The binder covered the N-terminal loop of a bacterial putative addiction module antidote protein and the helical surface that follows it, where aromatic side chains lie among charged ones. The binder was a nanobody of 124 residues.

Target sequence: MTNNKTWSEYRKSYLSDPEKAKSYLETAFEEFQTDDDRAALMLALRNVAEAQGGISKLAESVDMKRENLYRTLSEKGNPTLETLRDILNGLHLKIRLEPMVETS

Starting nanobody: QVQLVESGGGLVQPGGSLRLSCAASGFDFSKETMNWVRQPPGKGLEWVSAINSDGSDTYYADSVEGRFTIIRDNDKKMVYLQMTSLKTEDTAVYYCARVKIIASKEDTAYFDPEGQGTQVTVSS

Backbone model:
């Protein structure tokens, strides 16, 4: 019997490290600003939520039903600014703005 | 200076076996998850397998699960890929790597190979 794990399990293990999760989400937000792919950003948030204790745990911490949070963190999710703030707070992340560099 | 040196590739018939080796230096090997990635002819890099720092967890792409085994030896700073039941689709340059997983549309990892790789060719 093999105890082999998949890519999803590898990603989950990788993202359980808070510094790696932070870097991963920073890239997701940066990519969203350039390619306007909200679905990819929502799925990135879901991947971190799953790695940092699970969707159910995050839903409790932000006082949302699990079903609603899962839908928000899906390809079609489009959270309000308030909901996004609450999700980031629940992931122990805060928003910080940095000036854009010139494109080259 | 980080160095990763891959070896053990070659030409083999379908159904054959090979064992790839990777010698690591220049970083704290025992603290790192190590990966095998491959680049098939004319295609981009694809992830193959990973092994965590103490070897307690091993991870495999669906396409190689059950045929490939990743192994590490922290005392020798080596990672290995034992390949069996090789198929023509396994033909690629194989690299060992530390990876950075980056959020992307394709839900894939960013792989920045640090070595020359080792060529595996599976052909009848």

Every structure and binding outcome here was computed, and nothing was measured. Residues are numbered sequentially along each chain, without an antibody scheme, and all replacements were in the binder.

At the start, binder Thr33, Asn35, Trp47, Ala50, Tyr59, Val99 and Ile101 surrounded target Tyr10. Binder residues 57 to 60 ran alongside the target's N-terminal loop, while the third binding loop, CDR3, lay across the helices.

## Mutant 1

The replacement p.Tyr59Glu removed a ring that packed against target Lys5, Glu9 and Tyr10. The model suggested that it left affinity far lower than before, so the starting design remained the current lead. No reliable complex emerged. Glutamate probably lost the ring's packing, and may also have been repelled by target Glu9.

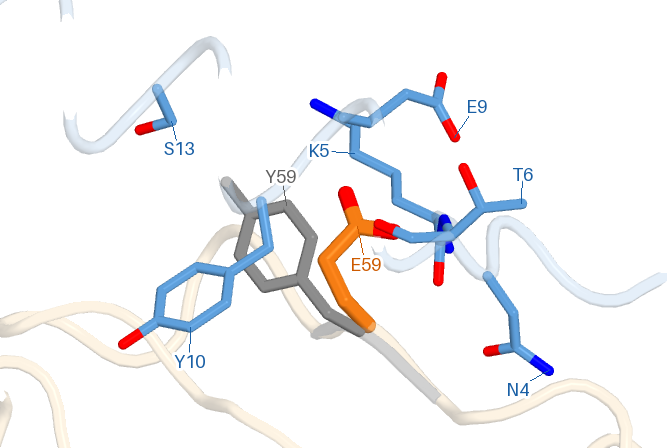
The site of p.Tyr59Glu, with the old side chain gray, the new one orange, and target residues including Lys5, Glu9 and Tyr10 blue. Here and below, any dashes link polar atoms that lie close in one sampled model; the discussion ignores those that don't recur across predictions.

## Mutant 2

This mutant combined p.Thr58Ile, p.Tyr59His and p.Asp107Pro. Next to the binder's Tyr59 ring, Thr58 had paired backbones with target Lys5, while Asp107 had a backbone hydrogen bond to target Trp7 and a salt bridge to target Arg11. The variant was dropped, being predicted to bind far worse. Its placement was uncertain, and the smaller ring could not be blamed separately from the other changes.

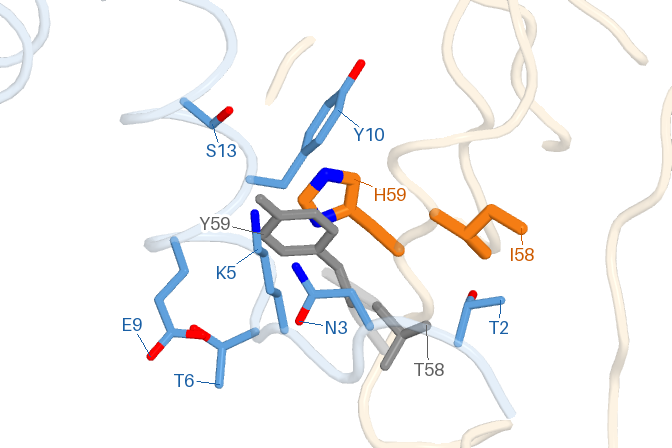
The replacements p.Tyr59His and p.Thr58Ile beside target Lys5, Glu9 and Tyr10.

## Mutant 3

With p.Tyr59Met, a flexible hydrophobic chain replaced the ring lying on target Lys5, Glu9 and Tyr10. Predicted binding deteriorated sharply versus the current lead. The model found no convincing arrangement, suggesting that hydrophobicity alone could not stand in for tyrosine.

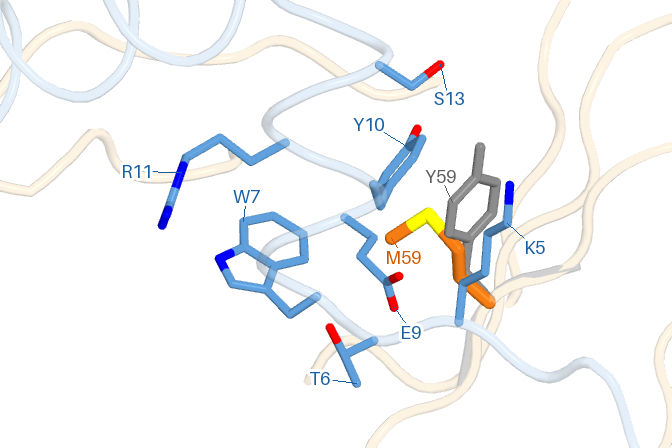
The replacement p.Tyr59Met near target Lys5, Glu9 and Tyr10.

## Mutant 4

Here p.Asp57Ser, p.Asp107Ser and p.Thr108Tyr came together. The aspartates had formed salt bridges with target Lys5 and Arg11 respectively, and the threonine had grazed target Trp7. The model suggested that the set left affinity much lower. No dependable pose resulted; losing both charge pairs was one possible cause, and the added bulk another.

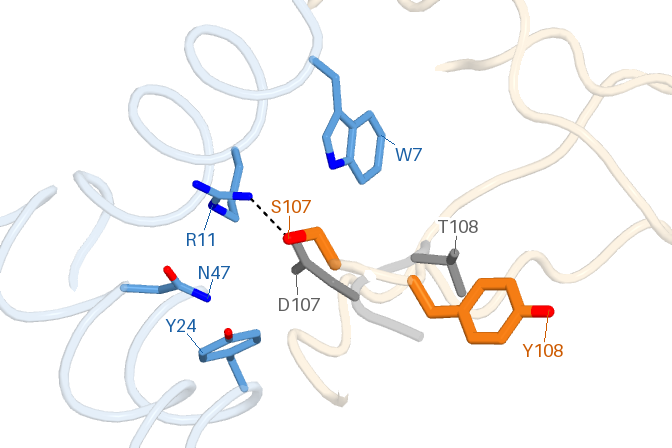
The replacements p.Asp107Ser and p.Thr108Tyr with target Trp7, Arg11 and Tyr24.

## Mutant 5

CDR3 received p.Ala103Pro, p.Ser104Gly and p.Thr108Arg. The alanine had rested on target Tyr24 and Ala28, the serine had no lasting partner, and the threonine had brushed target Trp7. This variant was a keeper, predicted to bind better, and became the current lead.

Binder Pro103 retained the alanine's contacts and added target Thr27, while Gly104 and Arg108 just reached target Ala40 and Glu31 respectively. Binder Ile101 lost its packing on target Tyr24, as did Ile102 on target Thr27. Proline may have stiffened the loop in a useful shape, although its contribution was not isolated.

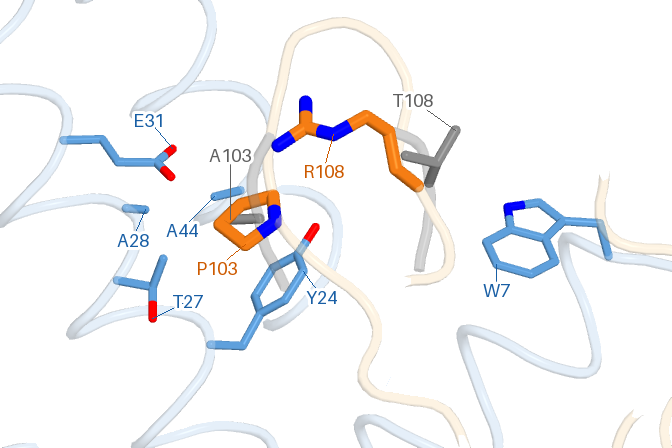
The replacements p.Ala103Pro and p.Thr108Arg with target Tyr24, Thr27, Ala28 and Glu31.

## Mutant 6

The replacement p.Tyr59Glu returned alongside p.Ile101Trp and p.Ala109Leu. Binder Ile101 had nestled among target Trp7, Tyr10, Arg11 and Tyr14, and Ala109 had skimmed target Trp7. Computed binding fell steeply versus the current lead. The complex was unresolved, and since the glutamate had already been damaging alone, little could be inferred about the larger side chains.

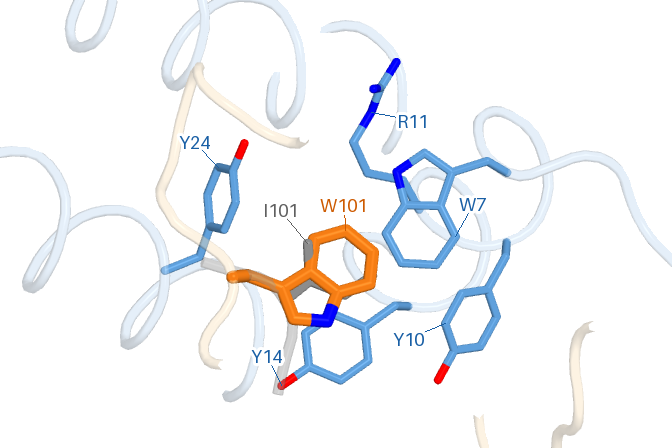
The replacement p.Ile101Trp among target Trp7, Tyr10, Arg11, Tyr14 and Tyr24.

## Mutant 7

The single replacement p.Asp107Gly removed a side chain from a residue that now packed against target Trp7, paired with target Arg11 and hydrogen-bonded to target Tyr24. The model suggested that it left affinity far higher than before, and it was carried forward.

The glycine made only glancing contact with target Trp7. Elsewhere, binder Glu106 settled against that tryptophan, Asn35 gained packing on target Tyr10, and Lys100 hydrogen-bonded to target Ser23. Glycine's small size and backbone freedom probably let the loop seat better, outweighing a salt bridge that had looked valuable.

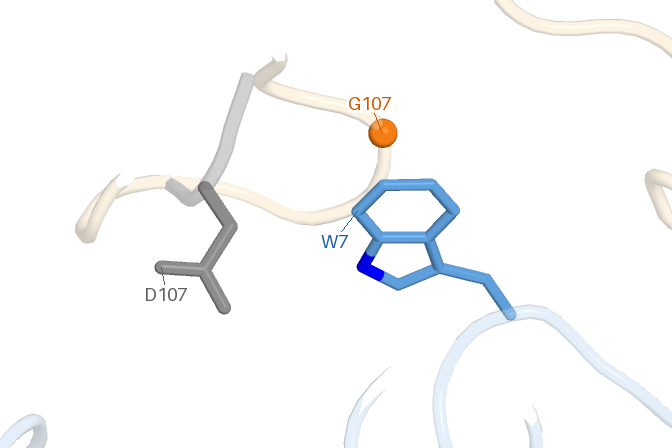
The replacement p.Asp107Gly beside target Trp7.

## Mutant 8

This mutant carried p.Thr33Ser, p.Ile101Leu and p.Arg108Lys. The threonine had lain against target Tyr10, the isoleucine against target Trp7, Tyr10, Arg11 and Tyr14, and the arginine by now had a salt bridge to target Glu31. The variant was dropped, with much weaker binding predicted.

Binder Ser33 hardly reached target Tyr10, Leu101 traded that ring for target Tyr24, and Lys108 did not keep the salt bridge. The recently gained contacts of binder Lys100 and Glu106 also disappeared. Chemically conservative changes had apparently loosened the fit together, despite new packing by binder Val99 and Ala109.

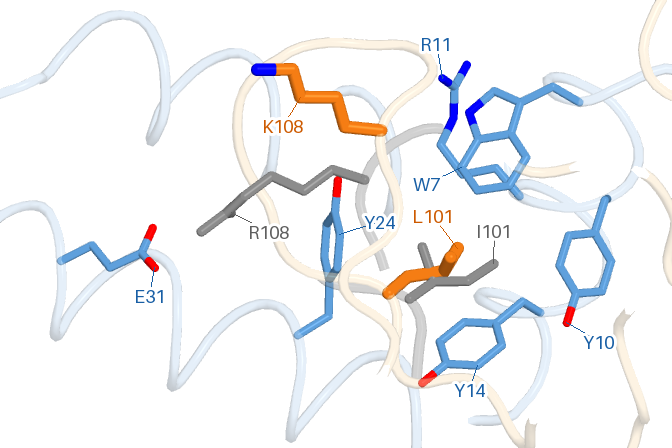
The replacements p.Ile101Leu and p.Arg108Lys with target Trp7, Tyr10, Tyr24 and Glu31.

## Mutant 9

The replacements were p.Asn35Asp, p.Ala50Gly and p.Gly107Gln. The asparagine and alanine had both packed against target Tyr10, the former with a hydrogen bond, while the glycine had grazed target Trp7. Modelled binding deteriorated greatly versus the current lead.

Binder Asp35 kept the hydrogen bond without the packing, Gly50 scarcely met target Tyr10, and Gln107 lay on target Trp7. Binder Tyr60 lost its hold on target Asn4 and Lys5, although Glu32 gained a salt bridge to target Lys20. A looser pocket around target Tyr10 plausibly contributed.

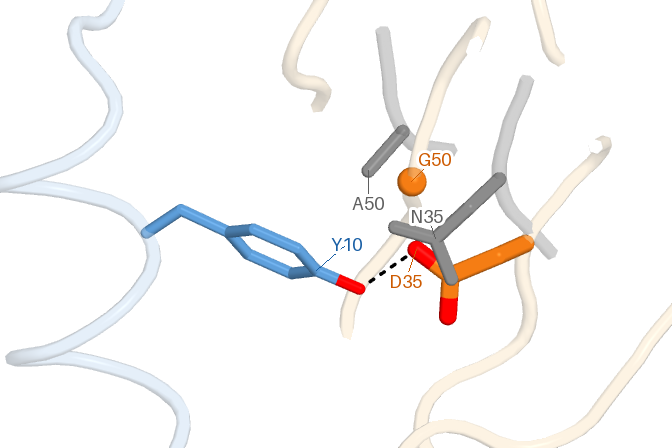
The replacements p.Asn35Asp and p.Ala50Gly around target Tyr10.

## Mutant 10

With p.Val99Trp, a large ring replaced a small side chain in light contact with target Tyr10 and Tyr14. The model suggested that this left affinity far lower. It could not place the binder reliably, perhaps because there was too little room beside those tyrosines.

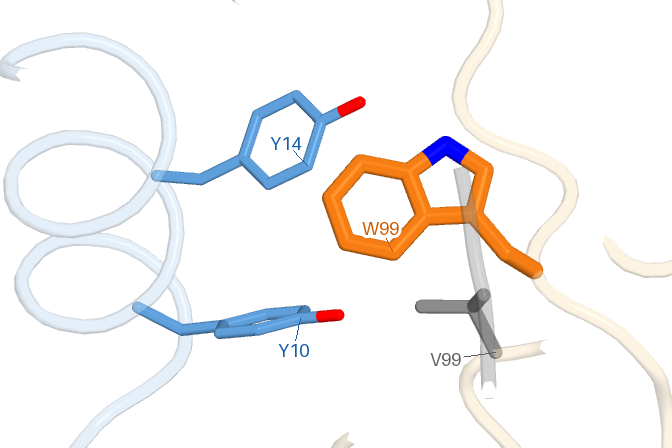
The replacement p.Val99Trp near target Tyr10 and Tyr14.

## Mutant 11

This mutant joined p.Ile102Val, p.Lys105Arg and p.Tyr110Ser. The isoleucine had brushed target Tyr24 and Thr27, and the other residues had no consistent target contact. The variant was a keeper, expected to bind better, and became the current lead.

Binder Val102 packed against target Thr27, Arg105 lightly touched target Trp7, and Ser110 stayed unengaged. Binder Asp57 regained packing on target Lys5, while Lys100 lost its hydrogen bond to target Ser23. Valine may have fitted the helix more closely, but these small shifts did not clearly explain the gain.

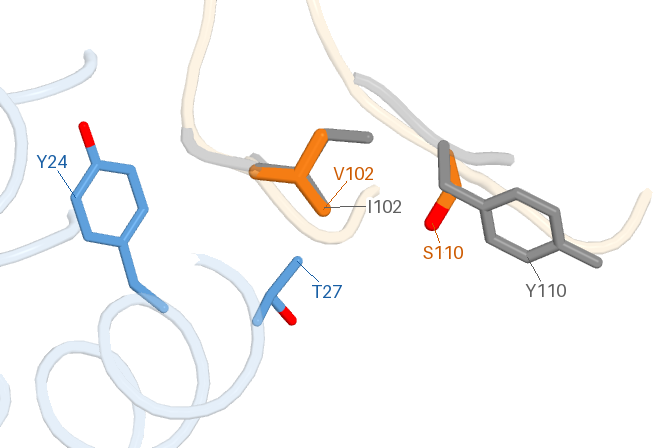
The replacements p.Ile102Val and p.Tyr110Ser, shown with target Tyr24 and Thr27.

## Mutant 12

CDR3 received p.Lys100Glu, p.Pro103Ala and p.Glu106Gly. The lysine had skimmed target Tyr14, Ser23 and Thr27, the proline had covered target Tyr24, Thr27, Ala28 and Ala44, and the glutamate had rested on target Trp7. Predicted binding deteriorated severely versus the current lead.

Binder Ala103 held only target Tyr24 and Ala28, and Glu100 just reached target Tyr14. Binder Gly106 made backbone hydrogen bonds to target Trp7 and Arg11, and Arg105 paired with target Asp37 and Glu75. These polar gains seemingly could not repay the lost packing.

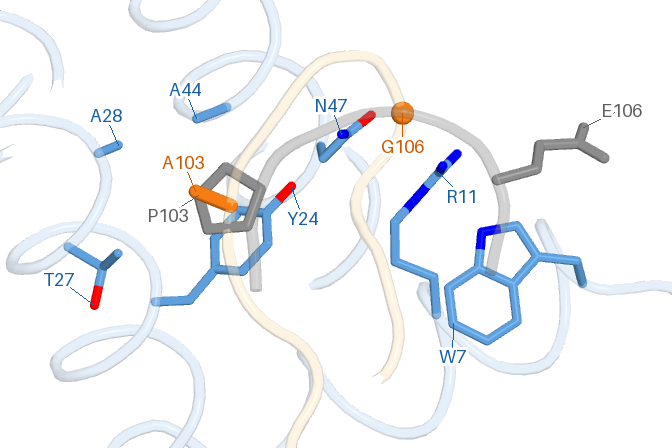
The replacements p.Pro103Ala and p.Glu106Gly with target Trp7, Arg11, Tyr24 and Ala28.

## Mutant 13

The replacement p.Tyr59Lys put a positive charge where the ring met target Lys5, Glu9 and Tyr10. The model suggested that it left affinity much lower than before. No trustworthy complex formed. With acidic, neutral and basic chains all faring badly, the missing tyrosine ring was a likelier cause than charge.

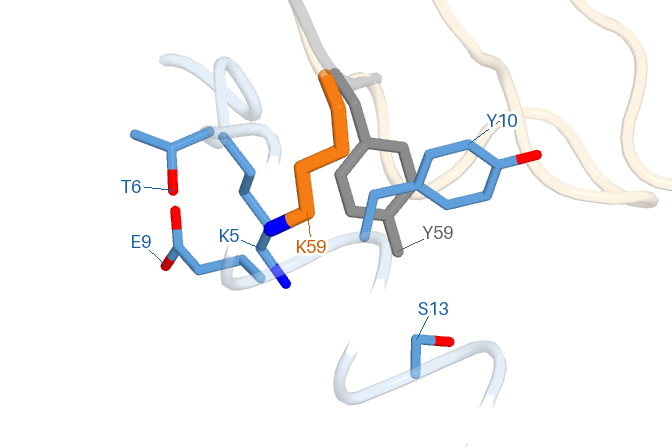
The replacement p.Tyr59Lys beside target Lys5, Glu9 and Tyr10.

## Mutant 14

On its own, p.Pro103Leu altered the residue seated on target Tyr24, Thr27, Ala28 and Ala44. The variant was dropped, as its computed binding was far worse. Leucine kept only target Tyr24 from that patch and reached target Trp7 instead. Binder Asn35, Asp57 and Ile101 lost packing on target Tyr10, Lys5 and Arg11 respectively, suggesting that the compact proline had helped position the wider interface.

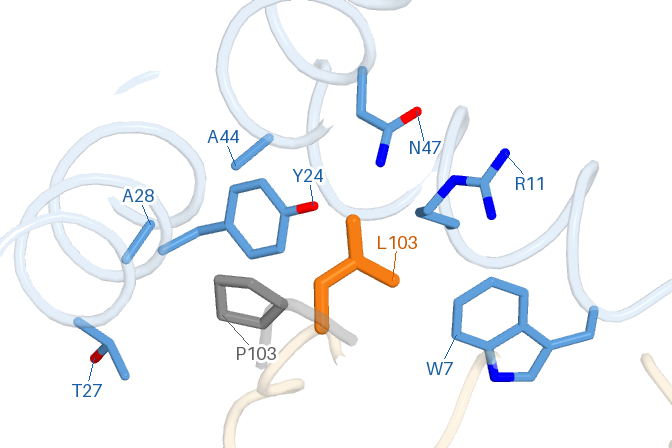
The replacement p.Pro103Leu with target Trp7, Tyr24, Thr27, Ala28 and Ala44.

## Mutant 15

With p.Ile101Tyr, an aromatic ring replaced a residue enclosed by target Trp7, Tyr10, Arg11, Tyr14 and Tyr24. Expected binding dropped far below that of the current lead. The pose was undetermined. As may also have been true of tryptophan, tyrosine was probably too large for this hollow.

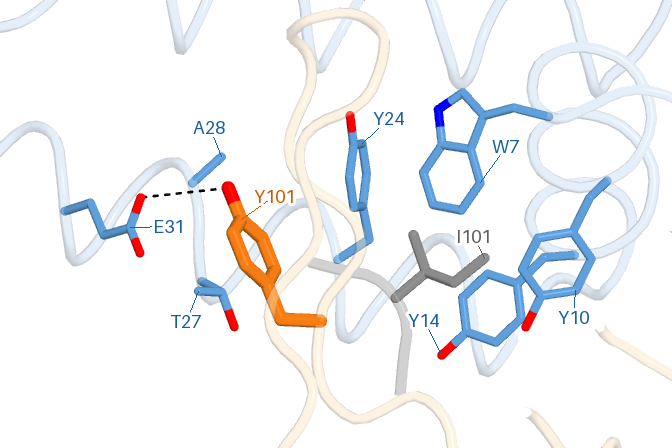
The replacement p.Ile101Tyr among target Trp7, Tyr10, Tyr14 and Tyr24.

## Mutant 16

This mutant combined p.Asn35Arg, p.Gly104Pro and p.Arg108Lys. The asparagine had packed against and hydrogen-bonded to target Tyr10, the glycine had grazed target Arg11, and the arginine had paired with target Glu31. The model suggested that the combination left affinity far lower. Without a credible pose, crowding at target Tyr10, a strained loop and a lost salt bridge all remained possible causes.

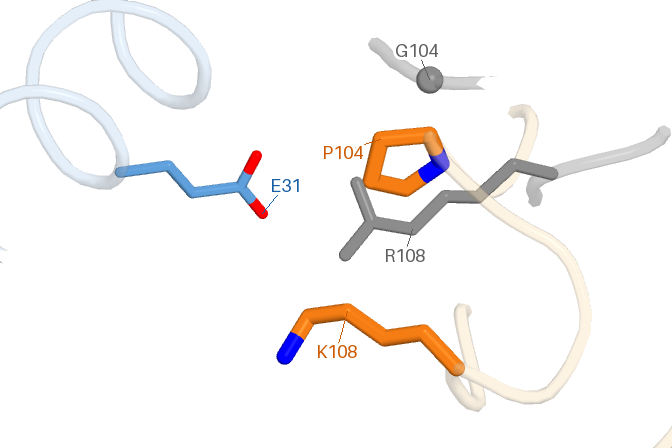
The replacements p.Arg108Lys and p.Gly104Pro, shown with target Glu31.

## Mutant 17

The replacements were p.Asp57Ser, p.Tyr59Asn and p.Glu106Val. The aspartate had paired with target Lys5, the tyrosine had spanned target Lys5, Glu9 and Tyr10, and the glutamate had leaned on target Trp7. The variant was dropped, being predicted to bind much worse. It had no settled placement, like every mutant lacking binder Tyr59, though the other replacements may have contributed.

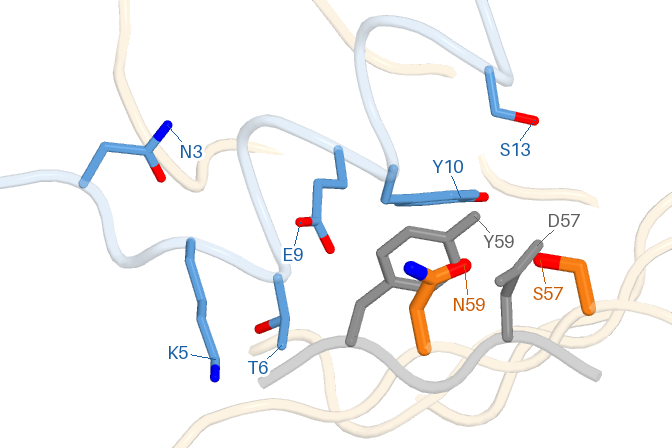
The replacements p.Tyr59Asn and p.Asp57Ser near target Lys5, Glu9 and Tyr10.

## Mutant 18

This time p.Gly107Gln came alone, at a position that only brushed target Trp7. Predicted binding deteriorated versus the current lead, which was retained. Glutamine packed against target Trp7, but binder Glu106 lost that contact, Val102 lost its packing on target Thr27, and Pro103 on target Ala44. The added side chain seemed to unseat its neighbours, despite a new salt bridge from binder Arg105 to target Asp37.

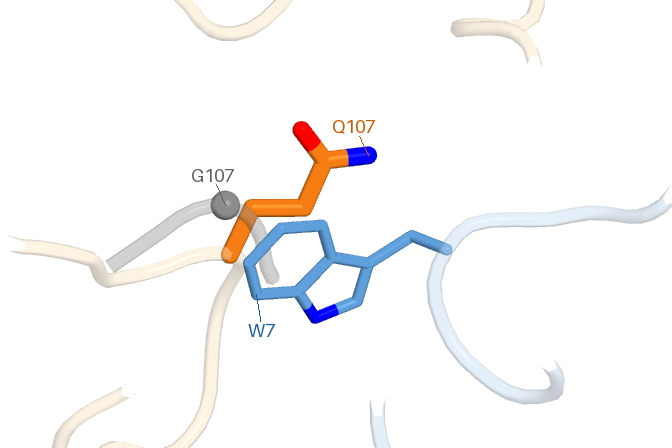
The replacement p.Gly107Gln beside target Trp7.

## The best design and what the predictions favored

Mutant 11 was the best overall, with a confidently modelled interface and far better predicted binding than the start. It carried p.Ile102Val, p.Ala103Pro, p.Ser104Gly, p.Lys105Arg, p.Asp107Gly, p.Thr108Arg and p.Tyr110Ser.

Final nanobody: QVQLVESGGGLVQPGGSLRLSCAASGFDFSKETMNWVRQPPGKGLEWVSAINSDGSDTYYADSVEGRFTIIRDNDKKMVYLQMTSLKTEDTAVYYCARVKIVPGREGRASFDPEGQGTQVTVSS

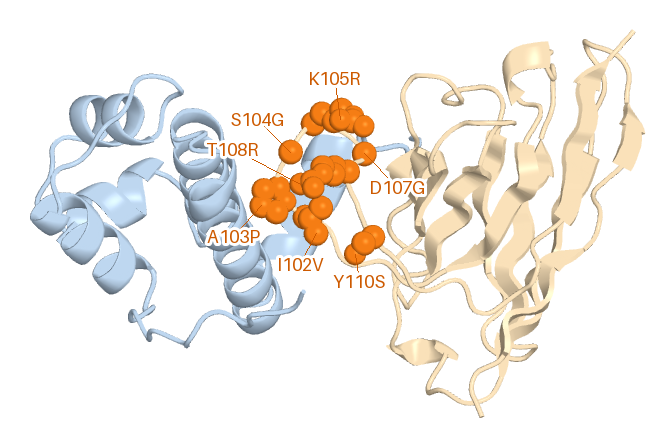
The whole final complex, with the target pale blue, the binder pale orange and side chains that differ from the start as orange spheres.

The predictions favored a snug pocket around target Tyr10, lined by binder Thr33, Trp47, Ala50 and Val99, with a hydrogen bond from Asn35. Along the target's N-terminal loop they favored keeping binder Tyr59, flanked by backbone pairing from Thr58 and Tyr60 and a salt bridge from Asp57 to target Lys5.

Against the helices, the preferred binder had a branched isoleucine at 101, a compact proline at 103 and glycine at 107, the only replacement shown to improve predicted binding alone. Binder Val102, Glu106 and Arg108 met target Thr27, Trp7 and Glu31 respectively, but were only varied in combinations.

The predictions argued against replacing binder Tyr59, placing large aromatics at 99 or 101, using leucine at 103, or giving 107 an aspartate or glutamine. Extra salt bridges did not rescue mutants that had lost close packing.